# A minibinder against beta-toxin Ct16

The starting design is a helical minibinder of 94 residues, set against beta-toxin Ct16 from the scorpion family Buthidae.

Target sequence: MNYFILLFVATFLLLDVNCKKDGYPVDANNCKFECWKNEYCDELCKAKRAESGYCYKLKLSCWCEGLPDDEPTKTSDRCYGTGR

Starting design: GKHSKHKHIELSEEEFRRMLDIKDRIYELESEEDARRLAREILREFEDSSRMLDIVIEFFEMILENEKKPESEEDRIAREYLKIMLKIVEEAHQ

The predicted pose of the binder on its target:
Amino acid sequence: MNYFILLFVATFLLLDVNCKKDGYPVDANNCKFECWKNEYCDELCKAKRAESGYCYKLKLSCWCEGLPDDEPTKTSDRCYGTGR
Amino acid sequence: GKHSKHKHIELSEEEFRRMLDIKDRIYELESEEDARRLAREILREFEDSSRMLDIVIEFFEMILENEKKPESEEDRIAREYLKIMLKIVEEAHQ
């Protein structure tokens, strides 16, 4: 049995099964995407490879569900460069 | 069954900017009296615009309906203030 081939295939399969996360997507300045309409956020989230999204009205910010684990999401309340 | 029917009011850029300002001020509230004061300020600011008061009421109602995002302590406090503000704005705006 070639264990290196089996391990390589198993590693490749694990890379195809990405962990998913929910969160506020951010722009280049670590700013959330402001919104009013759910459809805008759903389209934005899907473009970032999430499963879905909607406009979280309390924050007026897009919330994505099922984003790839490597997609940047909001980790603090501060926004760089805009003051929002 | 009964379903929540919300008609999305289309907002101009300026109208949306006003809602963003209100949202930011909600997160700055430190007491129930501050919430009441903000509600009265909103009523004064928009006393000549039934449309803007309709938008504010729709906004607050949408927030207070159940949303799927997990609620933080900050969000929970903001929602308590919103309950106070909504009551004031609704009672003043038929």

Every structure and outcome here is a prediction, with no affinity measurement behind it.

Binder helix 1 lays Phe16, Leu20, Lys23 and Tyr27 across target residues Glu34 to Trp36 and Leu58 to Leu60. Helix 3 sets Phe59, Met62 and Ile63 against the toxin's Trp36, Lys57, Leu58 and Leu60. The following loop reaches target Tyr54, Tyr56 and Trp63, while helix 4 meets target Tyr56, Leu58 and Lys59. All substitutions are in the binder, and each variant is built on and compared with the best design so far.

## Helix 4 and the loops

In helix 4, p.Glu74Asp makes little difference to the calculation. The shorter acid loses the salt bridge to target Lys59, which suggests that this pairing contributes little. Glu74 stays.

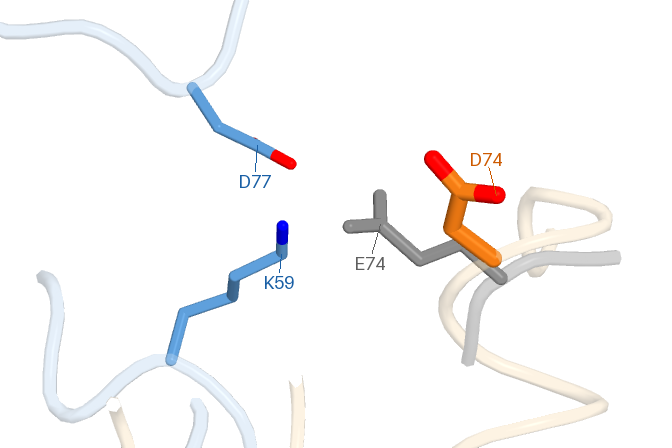
The p.Glu74Asp site, with the old side chain gray, the new one orange, and target Lys59 and Asp77 blue. Each close-up shows one of several predicted models, with close polar atoms joined by dashes; some don't hold up in repeat predictions, and the text doesn't count them.

Together, p.Met19Glu in helix 1 and p.Lys69Tyr in the loop are strongly disfavored. Met19 only grazes target Trp36 and Leu60, while Lys69 rests on target Tyr56 and Trp63 and hydrogen-bonds through its backbone to Tyr54. The variant has no reliable pose, so neither the charge near hydrophobic groups nor the bulky ring can be singled out.

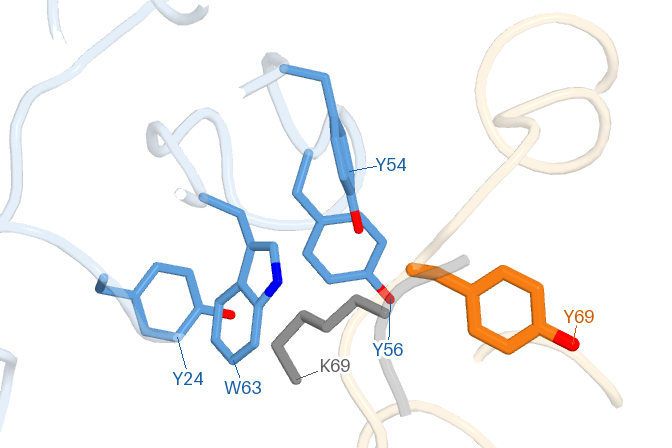
The p.Lys69Tyr site with target Tyr24, Tyr54, Tyr56 and Trp63.

Pairing p.Ile9Met in the N-terminal loop with p.Asp75Lys in helix 4 is also heavily disfavored. Originally, the Ile9 backbone bonds to target Trp36, and Asp75 hydrogen-bonds to target Tyr56, touches Leu58 and pairs with Lys59. Reversing the charge could repel that lysine, but the variant cannot be placed with confidence and neither substitution is tested alone.

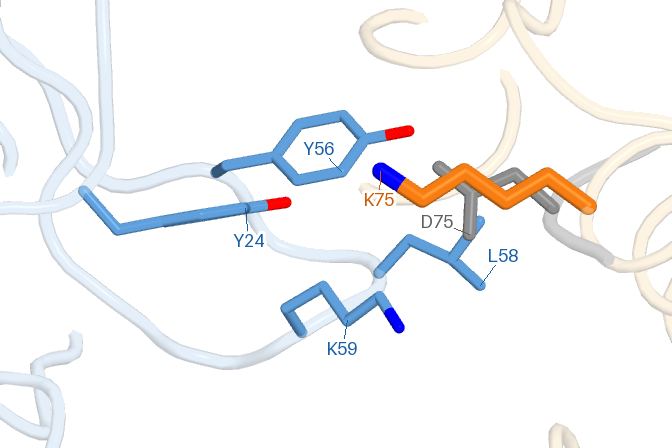
The p.Asp75Lys site, overlaid on the earlier pose, with target Tyr24, Tyr56, Leu58 and Lys59.

In the loop after helix 3, p.Asn66Gln is strongly favored by the calculation and becomes the best design so far. Asn66 has no stable partner, whereas glutamine lies against target Tyr54 and Tyr56 and hydrogen-bonds to the backbone of Cys55 and Lys57. One extra methylene probably brings the amide within reach. Binder Pro70 also settles on target Tyr56 and Trp63, and binder Met62 on Trp36, although the binder's Lys69 leaves Trp63 and its Asp75 loses the salt bridge.

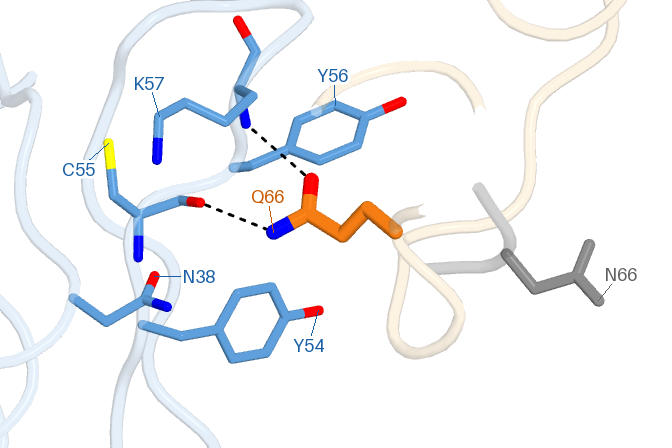
The p.Asn66Gln site with target Asn38 and Tyr54 through Lys57.

Near the N-terminus, p.Glu10Lys is neither favored nor disfavored. The salt bridge to target Lys37 disappears, so this ion pair too seems dispensable, perhaps because water competes for the charges. Glu10 is retained.

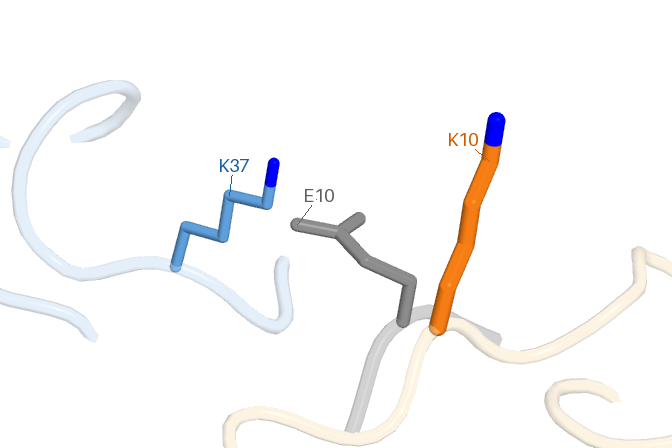
The p.Glu10Lys site beside target Lys37.

With p.Lys69Ile, the calculation is again indifferent, and lysine stays. Isoleucine keeps the contact with target Tyr56 but lacks the backbone bond to Tyr54. A hydrocarbon surface apparently serves as well as lysine in this loop position.

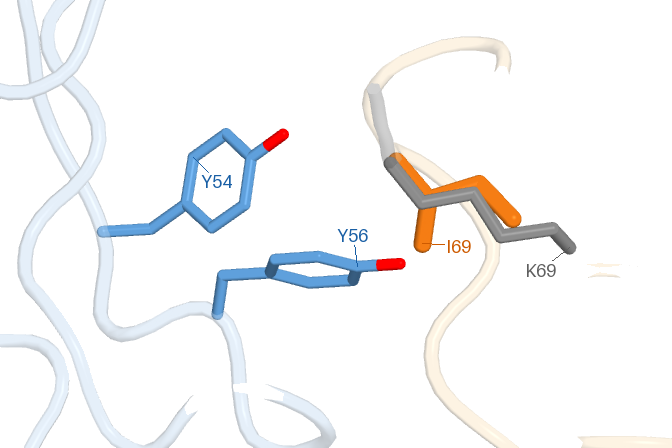
The p.Lys69Ile site with target Tyr54 and Tyr56.

Next door, p.Lys68Met is disfavored. Lys68 leans on target Tyr54 and bonds to it through the binder backbone. Methionine touches both Tyr54 and Tyr56, but that bond is lost and binder Pro70 leaves target Tyr56 and Trp63. The loop as a whole may be seated less well.

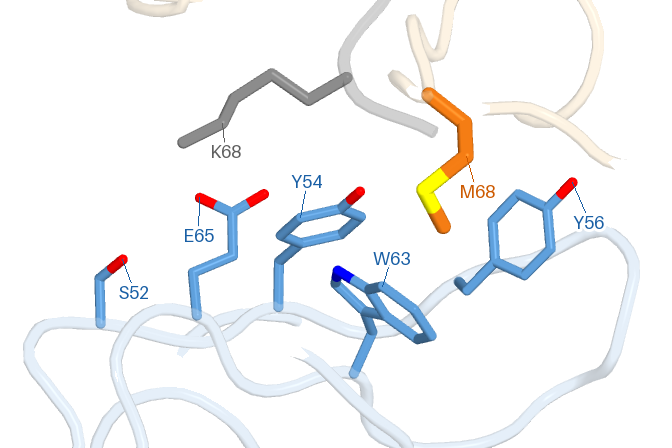
The p.Lys68Met site with target Ser52, Tyr54, Tyr56, Trp63 and Glu65.

In the same loop, p.Gln66Asp is disfavored by the calculation. Aspartate merely brushes target Tyr56, giving up glutamine's packing and its bonds to the target backbone. Like asparagine it is probably too short, and its carboxylate cannot donate a hydrogen bond.

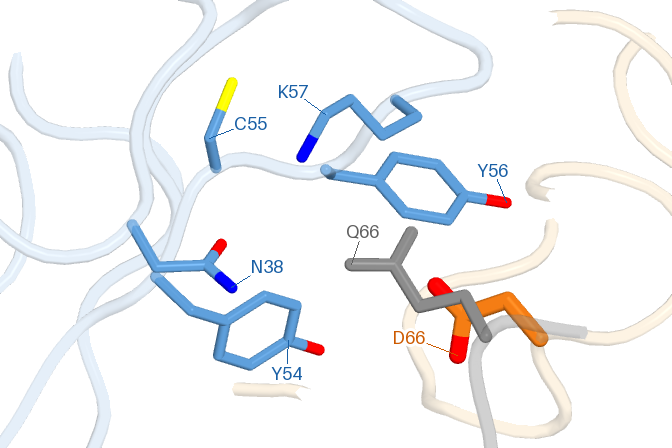
The p.Gln66Asp site with target Asn38 and Tyr54 through Lys57.

## The helices facing target Trp36 and Leu58

In helix 1, p.Lys23Met is disfavored. Lysine lies along target Lys59, whereas methionine only skims target Leu58 and Leu60. Farther away, binder Ile9 and Phe16 lose contacts with target Trp36, and binder Glu10 loses its salt bridge, suggesting a shift in how the helix sits.

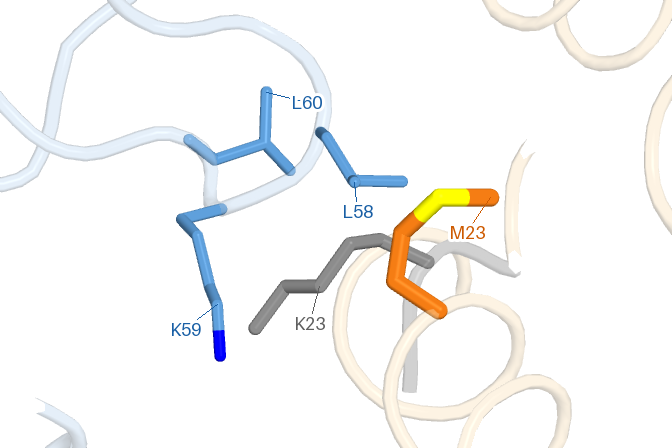
The p.Lys23Met site with target Leu58, Lys59 and Leu60.

The helix 4 pair p.Asp75Gly and p.Leu82Phe is likewise disfavored. Phenylalanine reaches target Leu58 more fully than leucine does, but glycine gives up aspartate's hydrogen bond to target Tyr56 and its packing against Tyr56 and Leu58. Binder Arg79 also loses its bond to that tyrosine. These losses, or glycine's tendency to loosen helices, may outweigh new contacts elsewhere, though the two substitutions cannot be separated.

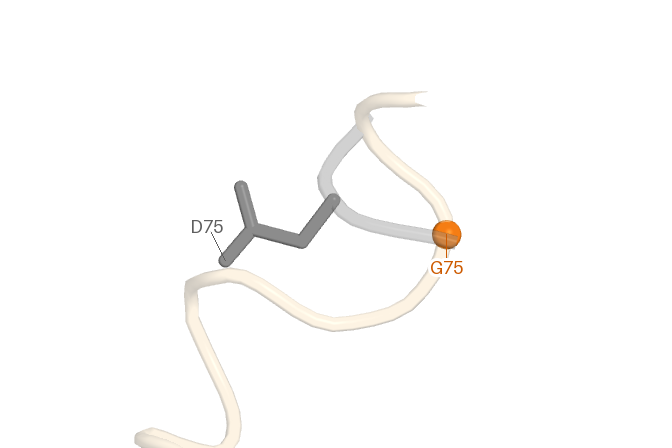
The p.Asp75Gly site, with the old binder overlaid on the new pose and no target residue near enough to draw.

Back in helix 1, p.Phe16Met is disfavored by the calculation. The phenyl ring spans target Glu34, Cys35, Trp36 and Leu60, while methionine holds only Trp36. A broad, rigid ring seems to cover this patch better than a flexible chain.

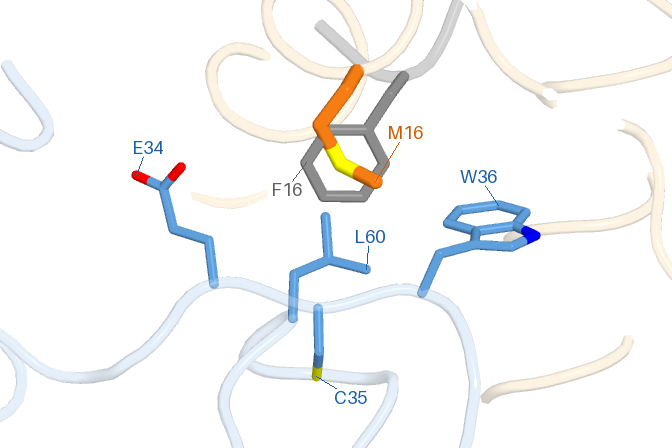
The p.Phe16Met site with target Glu34, Cys35, Trp36 and Leu60.

The helix 3 pair p.Phe59Tyr and p.Ile63Val is favored, joining Gln66 in the best design so far. Tyrosine preserves the ring's contacts with target Trp36 and Leu60 and adds a hydrogen bond to the backbone of target Leu58. Valine, like isoleucine, touches target Lys57 and Leu58. Binder Ile55 gains target Trp36, while binder Phe16 leaves Leu60. The added hydroxyl is a plausible explanation, but the smaller valine may also contribute.

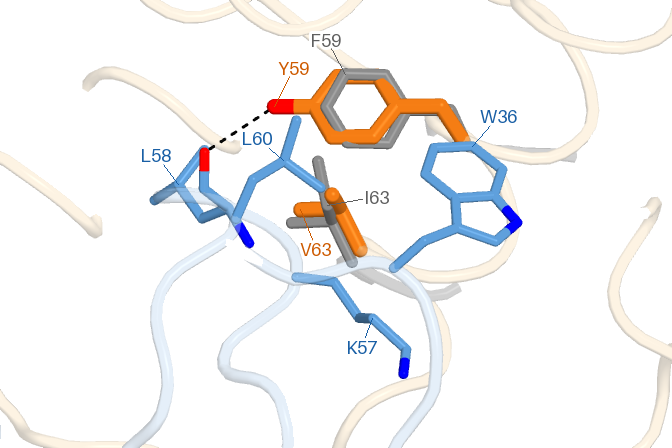
The p.Phe59Tyr and p.Ile63Val sites with target Trp36, Lys57, Leu58 and Leu60.

## Around target Trp36 and the Tyr54 to Leu60 stretch

In the N-terminal loop, p.Leu11Pro comes out even and is not kept. Proline rests on target Trp36 as leucine does, so either nonpolar shape appears adequate.

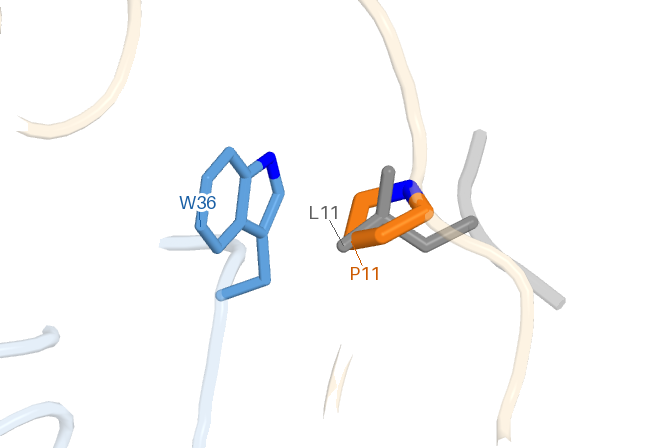
The p.Leu11Pro site beside target Trp36.

In helix 3, p.Met62Val draws no clear preference from the calculation, and methionine stays. Valine keeps target Lys57 but no longer reaches Trp36. New contacts from binder Tyr59 to target Lys57 and Leu58 may compensate.

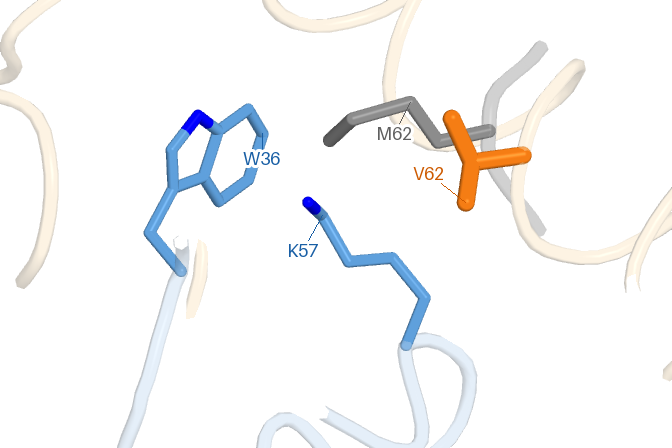
The p.Met62Val site with target Trp36 and Lys57.

The loop substitution p.Lys68Val is neutral and is not carried forward. Valine touches target Tyr56 in place of lysine's contacts with Tyr54 and its salt bridge, present in this design, to target Glu65. Binder Lys69, Pro70 and Asp75 all stop packing against Tyr56. The contacts do not explain why valine is tolerated when methionine, in the earlier design, is not.

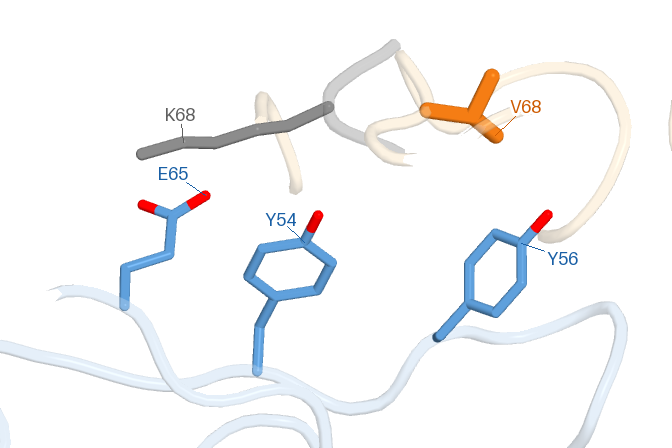
The p.Lys68Val site with target Tyr54, Tyr56 and Glu65.

In helix 1, p.Met19Ala is neither favored nor disfavored, so Met19 remains. Its packing against target Trp36 dwindles to a light touch. The loss may be minor, or offset as binder Glu58 meets Trp36 and binder Asp24 pairs with target Arg84.

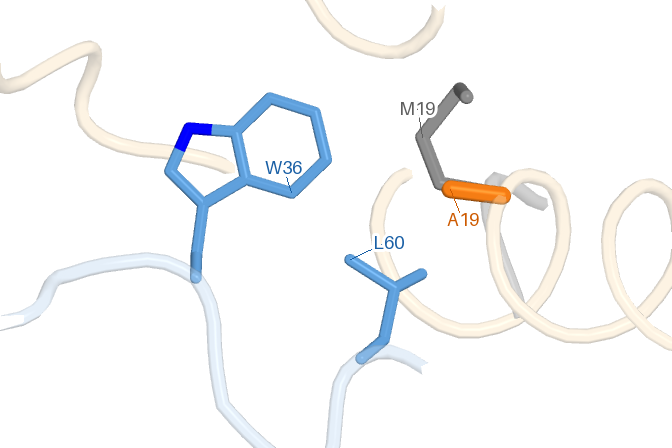
The p.Met19Ala site with target Trp36 and Leu60.

Farther along that helix, p.Tyr27Val leaves the calculated standing essentially unchanged and is not adopted. Tyrosine lies on target Leu58 and Lys59, which valine scarcely reaches. The ring seems dispensable, perhaps helped by a new contact between binder Lys23 and target Leu60.

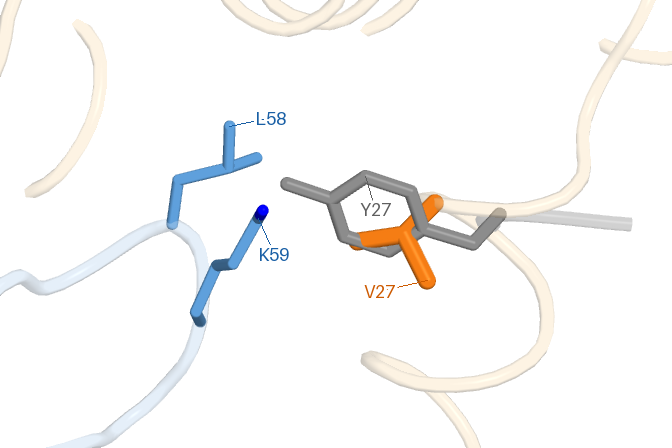
The p.Tyr27Val site with target Leu58 and Lys59.

## The whole interface

The best design overall carries p.Phe59Tyr, p.Ile63Val and p.Asn66Gln. The calculation strongly favors it over the start, and its interface is predicted with confidence.

Final design: GKHSKHKHIELSEEEFRRMLDIKDRIYELESEEDARRLAREILREFEDSSRMLDIVIEYFEMVLEQEKKPESEEDRIAREYLKIMLKIVEEAHQ

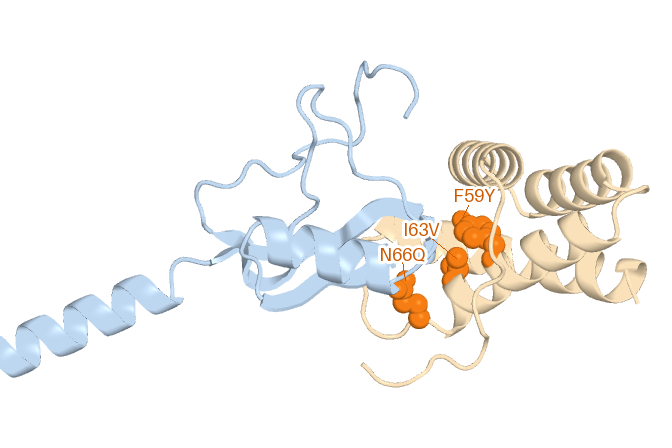
The final complex, with the target pale blue, the binder pale orange, and the side chains changed from the start as orange spheres.

The predictions favor a binder that covers the toxin's Trp36, Tyr56, Leu58 and Leu60 while hydrogen-bonding to the backbone from Cys55 to Leu58. On the binder, the clearest preference is for glutamine at 66, an amide long enough to reach that backbone. Position 16 does better with an aromatic ring, and 23 with lysine, than either does with methionine. Tyr59 and Val63 are favored as a pair. Asp75, bonded to target Tyr56, appears worth keeping, though the evidence comes only from double substitutions.

Binder positions 10, 11, 19, 27, 62, 69 and 74 each tolerate the single substitution tried, and 68 accepts valine. The predictions argue against short side chains at 66, methionine at 16, 23 or 68, the combination of Glu19 with Tyr69, and the pairs that remove or reverse the charge at 75.